Interviewer: A loop histidine, followed by a serine and a glutamate, marks this site on a Peptidase S24/S26A/S26B/S26C domain-containing protein from the Bacteroidota/Chlorobiota group.

The target is: MEKVNKTRLSGNLKKKETGTTILPLKPDLQKNNADLNNLIRYKPDNSFLIRVSGDSMINAGISSGDIVLVNKSAKAEDGDIIMASVNDNLVIKRLKQCNGSCIMLMPENNDYENIKIHSEDKFEICGVVTTVIKMF

The starting nanobody is: EVQLLESGGGLVQPGGSLRLSCAASGRESHPALMAWFRQAPGKERELVSEIWMNSVTRYADSVKGRFTISRDNSKNTLYLQMNSLKPEDTAVYYCNARSFDSVSSEHYWGQGTLVTVSS

Folding the sequences together gives this model.
């Protein structure tokens, strides 16, 4: 059936449309929250911005030079991306709690090792990373 | 907040045994990581052993095979069984519990209990 072949070719051609769909923001976000600080929920009393250096979180969408928003008042939970100090070194990693058997700081990059936290380590959670701002 | 109270220290002869206890009280949450540290006169405080809530343990090389850490989660109590004691084990022994959330990332320490192994 020639239509079957044309339908498959037409279906393939329809799949050649753009890979990007444009969806507008909800009306209340466009009118009531034009302020970027409100959009990202930035408040200086509970949050701060830092610039990332390095690529250990590249597979979580955080590249060197990106800006992250850190909420210092939020409780860190399993699976959160956090900023922490480990033996006087500041890091951004994913927190894994191992169902009560560990605390690990996990890179999102296969080229880096996990960091397991032990009792003698100097360790402090500085806050939860909630937003990445990527500048082009 | 967690309060820690050690007991069981004392004077013992070389080759002897002691059992240390540490009662944890305070907040409703149980510490995920508890440990024993020790500090001999003129030395830095060092890890002796640690234990996680699920009983995964780690020991300093100097005490492996002689010391056993355990915890009773129902009583919120940490133990250290010390066998084959040596004069080098003489120290103040401290109970430690560790918070891991961003609100409290502090160690909680007991006041310590003295262990003296006479030579």
């Amino acid at each position: 059936m020639e239509k079957v072949n044309k339908t498959r070719l037409s279906g393939n051609l329809k799949k050649k449309e753009t890979g990007t769909t444009i969806l507008p923001l909800k009306p209340d976000l466009q009118k009531n929250n034009a302020d970027l600080n409100n959009l990202i929920r930035y408040k200086p009393d509970n949050s701060f911005l830092i610039r990332v250096s390095g690529d250990s979180m590249i597979n979580a969408g955080i590249s060197s030079g990106d800006i992250v928003l850190v909420n210092k008042s939020a409780k860190a939970e399993d699976g959160d991306i956090i900023m922490a100090s480990v033996n006087d070194n500041l890091v951004i990693k994913r927190l894994k709690q191992c169902n009560g058997s560990c605390i690990m700081l996990m890179p999102e990059n296969n080229d880096y090792e996990n960091i397991k936290i032990h009792s003698e380590d100097k360790f402090e959670i500085c806050g939860v990373v909630t937003t990445v701002i990527k500048m082009f | 907040e967690v309060q820690l109270l050690e007991s069981g220290g004392g004077l013992v002869q070389p080759g002897g045994s002691l059992r240390l206890s540490c009662a944890a009280s305070g907040r409703e949450s149980h510490p995920a990581l508890m440990a024993w540290f020790r500090q001999a006169p003129g030395k830095e405080r060092e890890l002796v052993s640690e234990i996680w809530m699920n009983s995964v343990t780690r020991y300093a090389d100097s005490v492996k095979g002689r010391f056993t850490i355990s915890r009773d989660n129902s009583k919120n109590t940490l133990y250290l069984q010390m066998n084959s004691l040596k004069p080098e084990d003489t120290a103040v022994y401290y109970c430690n519990a560790r918070s891991f959330d961003s609100v409290s990332s502090e160690h909680y320490w007991g006041q310590g209990t003295l262990v003296t192994v006479s030579s």

How do they meet?

Designer: All structures and outcomes here are computed, not measured. Numbering is sequential along each chain, with no antibody scheme. The binder's Leu33, Phe37, Glu50 and Arg58 gather around that loop, target His118, Ser119 and Glu120, while binder Trp52 and Phe100 touch target Ile103. This design is the template until a mutant improves on it.

Interviewer: Does alanine 35 to asparagine, with tryptophan 52 to arginine, favour or disfavour binding?

Designer: It strongly disfavours predicted binding. In the template, Ala35 in CDR1 grazes target Ser119, and Trp52 in CDR2 covers target Ser101, Cys102 and Ile103. The mutant cannot be placed reliably. Losing aromatic cover may hurt, but neither substitution is isolated.

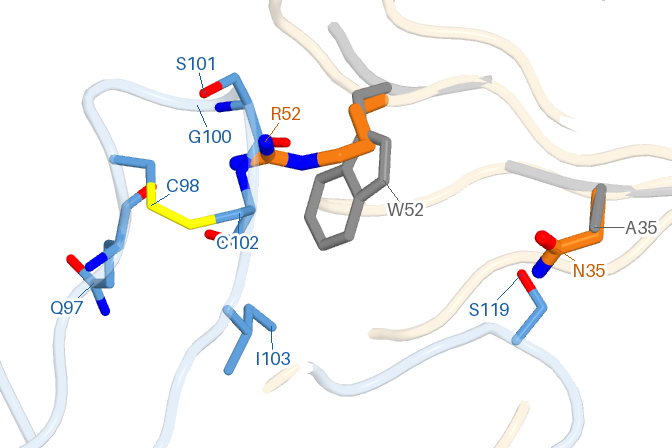
Tryptophan 52 to arginine and alanine 35 to asparagine on the template's pose, old side chains gray, new ones orange, and target residues, including Ile103 and Ser119, blue. The close-ups each come from a single predicted structure, whose polar contacts are dashed; a bond that most other predictions lack is treated as absent in the text.

Interviewer: How would tryptophan 52 to tyrosine and arginine 98 to glutamate change the interaction?

Designer: They are predicted to weaken it greatly. Arg98 in CDR3 hydrogen-bonds to the target backbone at His118, Ser119, Asp121 and Phe123. Glutamate cannot donate such bonds and brings negative charge toward an acidic loop, though without a dependable pose that explanation is tentative.

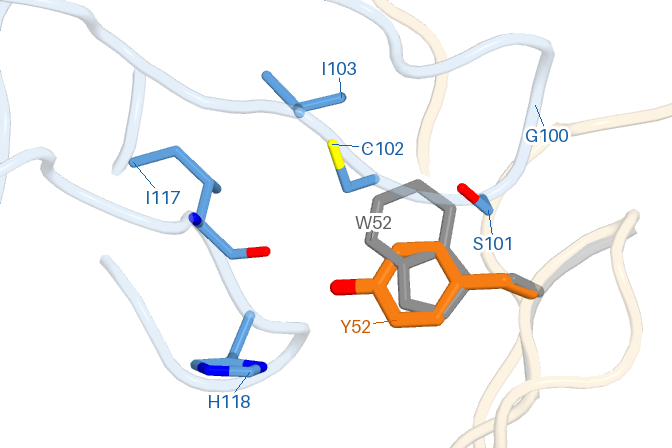
Tryptophan 52 to tyrosine on the template's pose, near target Ser101, Cys102 and Ile103.

Interviewer: Do tryptophan 52 to phenylalanine and valine 56 to glutamate tend to improve or spoil binding?

Designer: They improve predicted binding, and both enter the template. The smaller ring keeps target Cys102 but trades Ser101 and Ile103 for Lys116 and His118. Binder position 56, formerly against target Ser101, now forms a salt bridge with Lys116. Ring fit, charge pairing or both could be responsible.

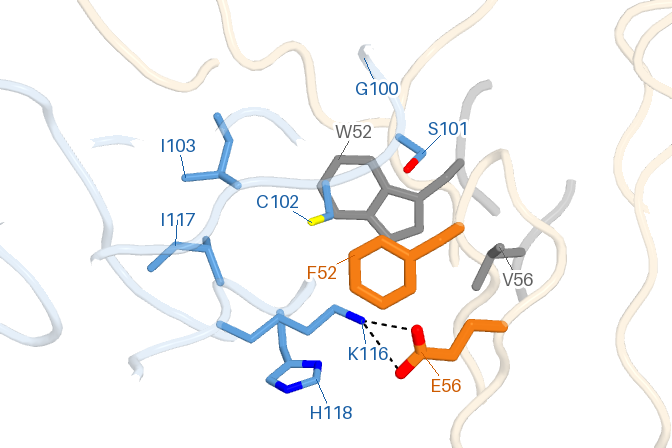
Tryptophan 52 to phenylalanine and valine 56 to glutamate, with target Cys102, Lys116 and His118.

Interviewer: Good or bad for binding: glutamate 106 to glutamine with histidine 107 to threonine?

Designer: Good, as modelled, and both are carried forward. In CDR3, His107 only brushes target Ser119 and Asp121, while Glu106 and both replacements make no lasting contact. Binder Arg98 loses its bond to the backbone of target His118. The contacts don't explain this gain.

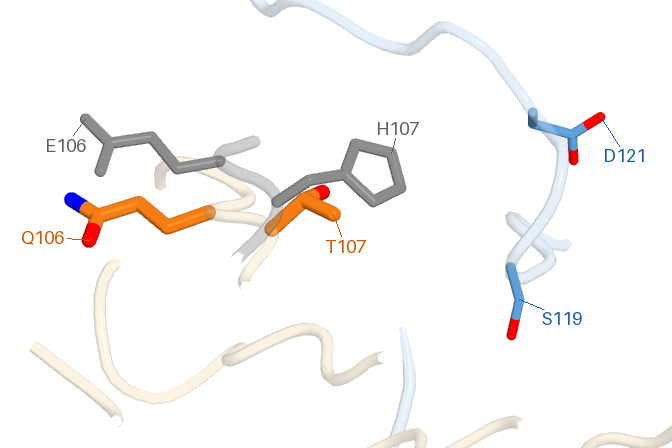
Histidine 107 to threonine and glutamate 106 to glutamine, with target Ser119 and Asp121.

Interviewer: Does leucine 33 to phenylalanine, with phenylalanine 52 to aspartate, favour or disfavour binding?

Designer: It heavily disfavours computed binding. Leu33 in CDR1 rests against target His118 and Ser119, and binder Phe52 against target Cys102, Lys116 and His118. No trustworthy pose emerges, so crowding at 33 and a poorly accommodated charge at 52 are only possibilities.

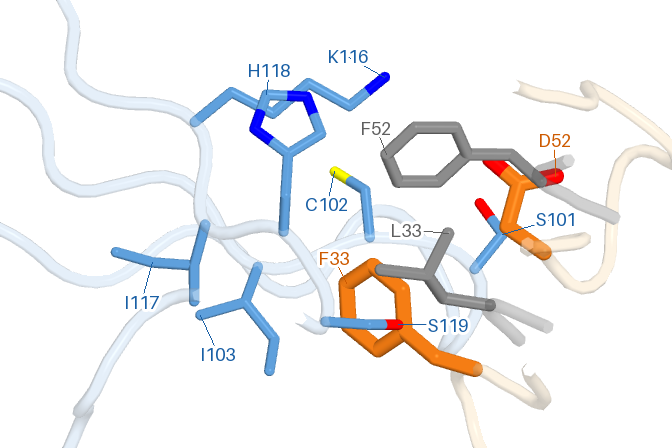
Leucine 33 to phenylalanine and phenylalanine 52 to aspartate, with target Cys102, His118 and Ser119.

Interviewer: How would asparagine 54 to glycine and arginine 98 to histidine change the interaction?

Designer: They are expected to strengthen it, and both join the template. Binder Asn54 has no stable partner, whereas Gly54 forms a hydrogen bond, backbone to backbone, with target Gly100. Binder position 98 exchanges a bond to the backbone of target Asp121 for contact with Ser119. The pose shifts: binder Leu33 reaches target Ile103, and binder Phe52 leaves target Lys116 and His118 for Ser101 and Ile103. Glycine's flexibility may let the backbones meet, but histidine could contribute too.

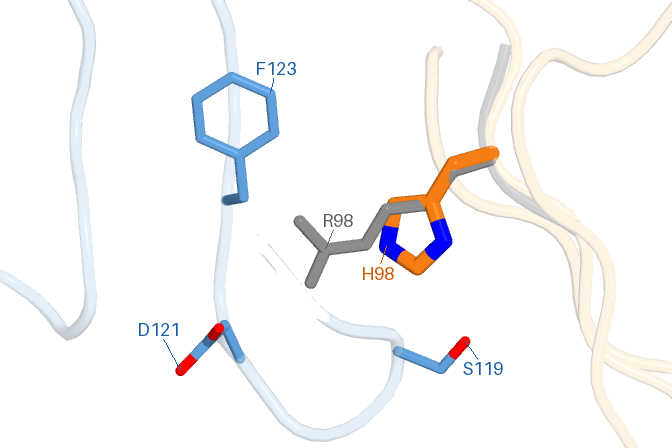
Arginine 98 to histidine, with the old binder laid onto the new pose, near target Ser119, Asp121 and Phe123.

Interviewer: Do phenylalanine 52 to tyrosine and aspartate 101 to leucine improve or spoil binding?

Designer: They badly spoil predicted binding. Tyr52 keeps the ring's contacts and adds hydrogen bonds to target His118 and the Ile117 backbone. However, leucine in CDR3 cannot keep aspartate's salt bridge to target Lys75, and binder Gln106 loses the hold on target Ile125 that it has in this template. Those losses may outweigh the new bonds.

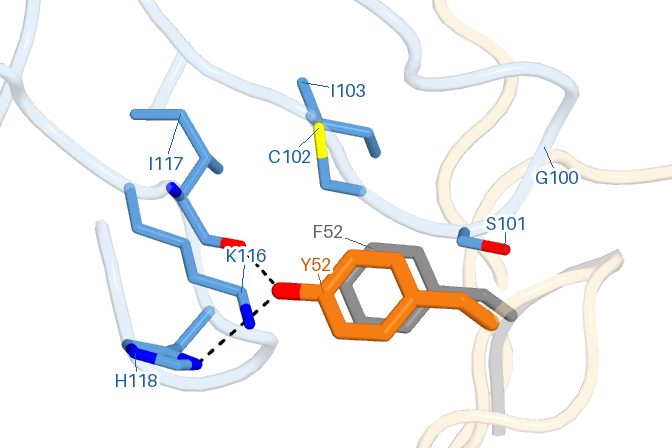
Phenylalanine 52 to tyrosine, with target Cys102, Ile117 and His118.

Interviewer: Good or bad: arginine 58 to tyrosine with asparagine 96 to histidine?

Designer: Very bad for modelled binding. Arg58 in CDR2 hydrogen-bonds to target His118 and pairs with the charge of Glu120, while Asn96 in CDR3 hardly reaches target Ser119. The mutant's placement is uncertain, but tyrosine cannot supply that salt bridge, a plausible cost.

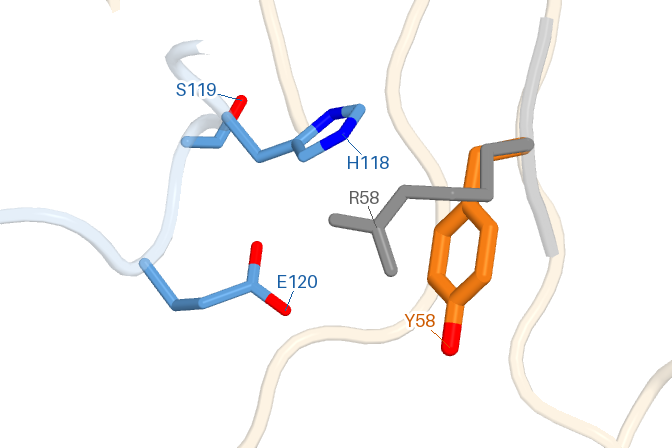
Arginine 58 to tyrosine on the template's pose, near target His118 and Glu120.

Interviewer: Does leucine 33 to methionine, with glycine 54 to serine, favour or disfavour binding?

Designer: It sharply disfavours predicted binding. Met33 keeps target His118 but swaps Ile103 and Ser119 for Ile117. Ser54 merely skims target Ser101, and binder residues 53 and 54 both lose their backbone bonds to target Gly100. A side chain at 54 may obstruct that close approach.

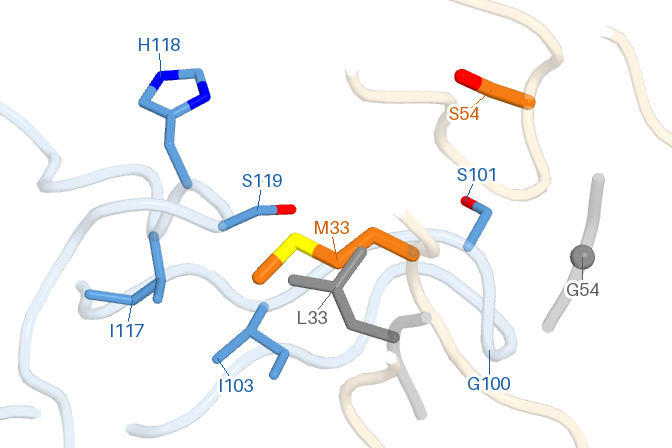
Leucine 33 to methionine and glycine 54 to serine, with target Gly100, Ile103 and His118.

Interviewer: How would glutamate 56 to asparagine and phenylalanine 100 to valine change the interaction?

Designer: They would weaken it considerably, by prediction. Asn56 stays against target Ser101 and adds a bond to its backbone. In CDR3, Phe100 spans target Ile103, Phe123 and Ile125, but valine reaches only the isoleucines. I suspect it covers this hydrophobic patch too thinly.

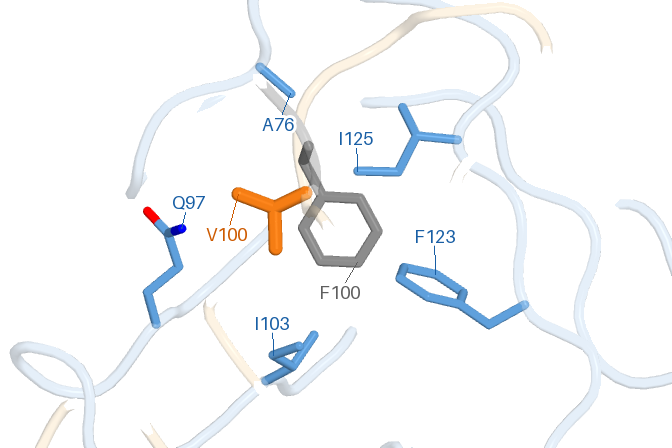
Phenylalanine 100 to valine, with target Ile103, Phe123 and Ile125.

Interviewer: Do leucine 33 to serine and arginine 58 to histidine improve or spoil binding?

Designer: They severely spoil computed binding, leaving no convincing pose. Serine is probably too small and polar to replace leucine against target Ile103, His118 and Ser119. Histidine, shorter than arginine and mostly neutral, seems a poor partner for target Glu120.

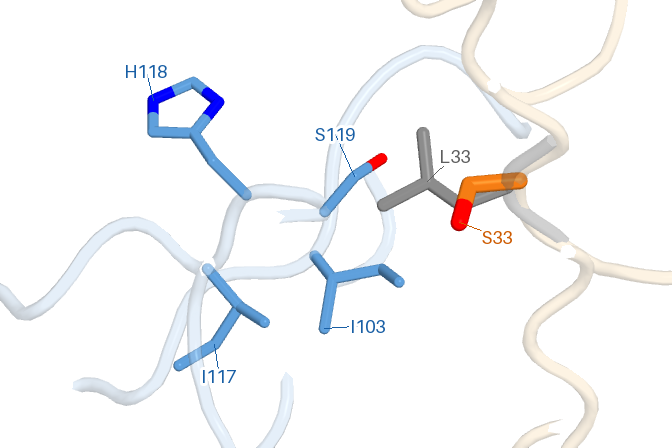
Leucine 33 to serine on the template's pose, near target Ile103, His118 and Ser119.

Interviewer: Good or bad: arginine 58 to glutamine with aspartate 101 to glutamate?

Designer: Very bad for predicted binding. Gln58 still hydrogen-bonds to target His118 but has no salt bridge to Glu120. Binder Glu101, despite keeping the charge, loses target Lys75. Both ion pairs disappear together, suggesting that charge at 58, geometry at 101, or both matter.

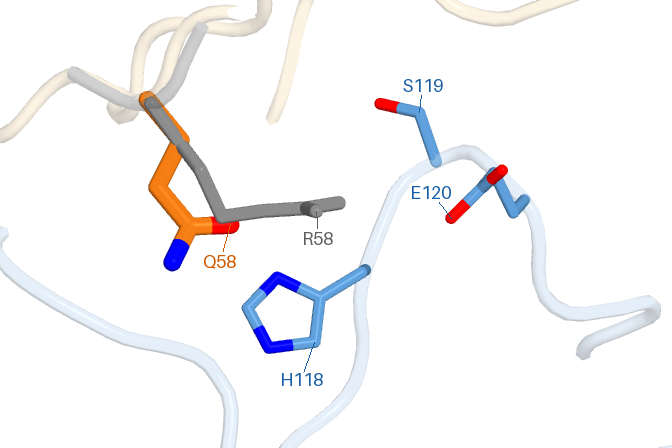
Arginine 58 to glutamine, with target His118 and Glu120.

Interviewer: Does glycine 54 to serine, with phenylalanine 100 to tyrosine, favour or disfavour binding?

Designer: It greatly disfavours modelled binding. The pose moves, and of the target's hydrophobic trio, binder Tyr100 retains only Ile103. The backbone bonds to target Gly100 vanish, as in the other Ser54 mutant, so tyrosine's hydroxyl cannot be singled out.

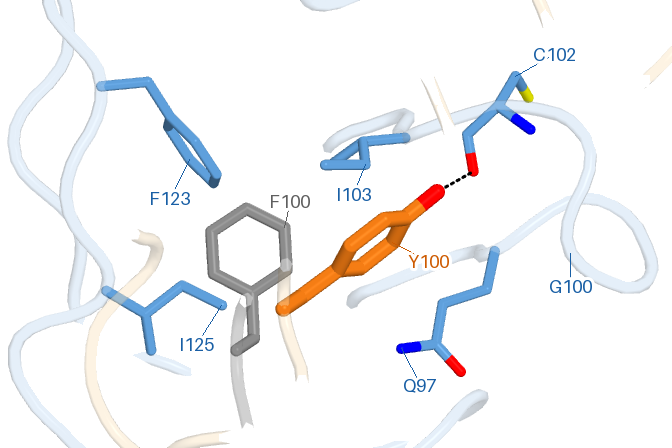
Phenylalanine 100 to tyrosine, with target Ile103, Phe123 and Ile125.

Interviewer: How would leucine 33 to glutamine and valine 103 to methionine change the interaction?

Designer: They are predicted to weaken it a great deal. Glutamine puts a polar group where leucine meets target Ile103, and methionine lengthens a CDR3 side chain already touching target Ser73. Either might disturb the fit, but the pose is too uncertain to tell.

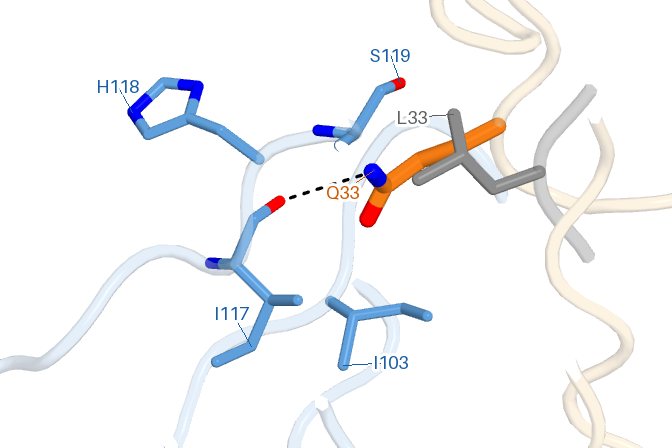
Leucine 33 to glutamine, with target Ile103, His118 and Ser119.

Interviewer: Do arginine 58 to asparagine and phenylalanine 100 to tryptophan improve or spoil binding?

Designer: They spoil expected binding by a wide margin. Asn58 scarcely reaches target His118 and has no pairing with Glu120. Binder Trp100 lies against target Cys102 and Ile103, giving up Phe123 and Ile125, so the larger ring covers less of the patch.

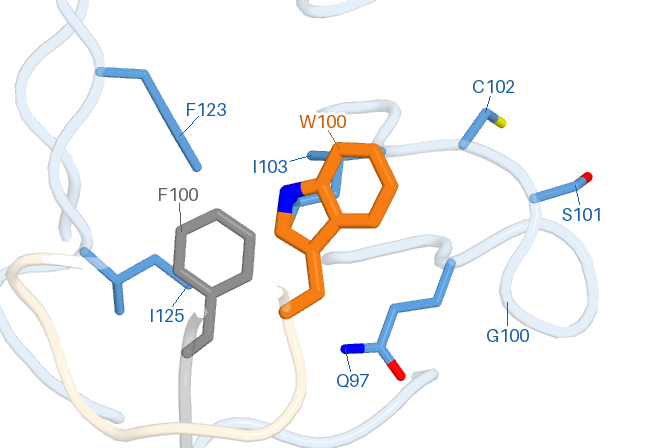
Phenylalanine 100 to tryptophan, with target Cys102, Ile103, Phe123 and Ile125.

Interviewer: Which design comes out best overall?

Designer: The template carrying Phe52, Gly54, Glu56, His98, Gln106 and Thr107. Its predicted binding is far better than the starting design's, and its interface is modelled with confidence.

Its sequence is: EVQLLESGGGLVQPGGSLRLSCAASGRESHPALMAWFRQAPGKERELVSEIFMGSETRYADSVKGRFTISRDNSKNTLYLQMNSLKPEDTAVYYCNAHSFDSVSSQTYWGQGTLVTVSS

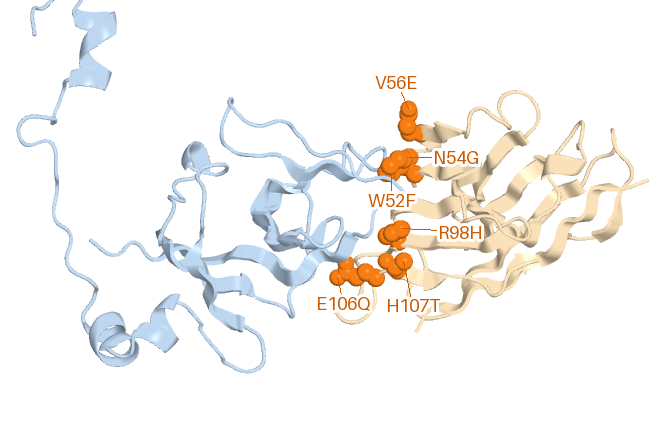
The whole final complex, target pale blue and binder pale orange, with side chains that differ from the start as orange spheres.

Interviewer: What does this target want from a binder?

Designer: Since the substitutions come in pairs, individual preferences are inferences. The predictions favour hydrophobic side chains of the right size around target Ile103: leucine at binder position 33 and phenylalanines at 52 and 100, the latter also reaching target Phe123 and Ile125. They favour two salt bridges, binder Arg58 to target Glu120 and binder Asp101 to target Lys75, plus glycine at 54 for backbone pairing with target Gly100. Binder Phe37, Glu50 and His98 meet the histidine loop, and binder Gln106 bonds to the backbone of target Ile125.

They argue against polar or bulkier residues at binder position 33, charge at 52, serine at 54, resizing the ring at 100, and breaking either salt bridge, even in a mutant that gains hydrogen bonds elsewhere.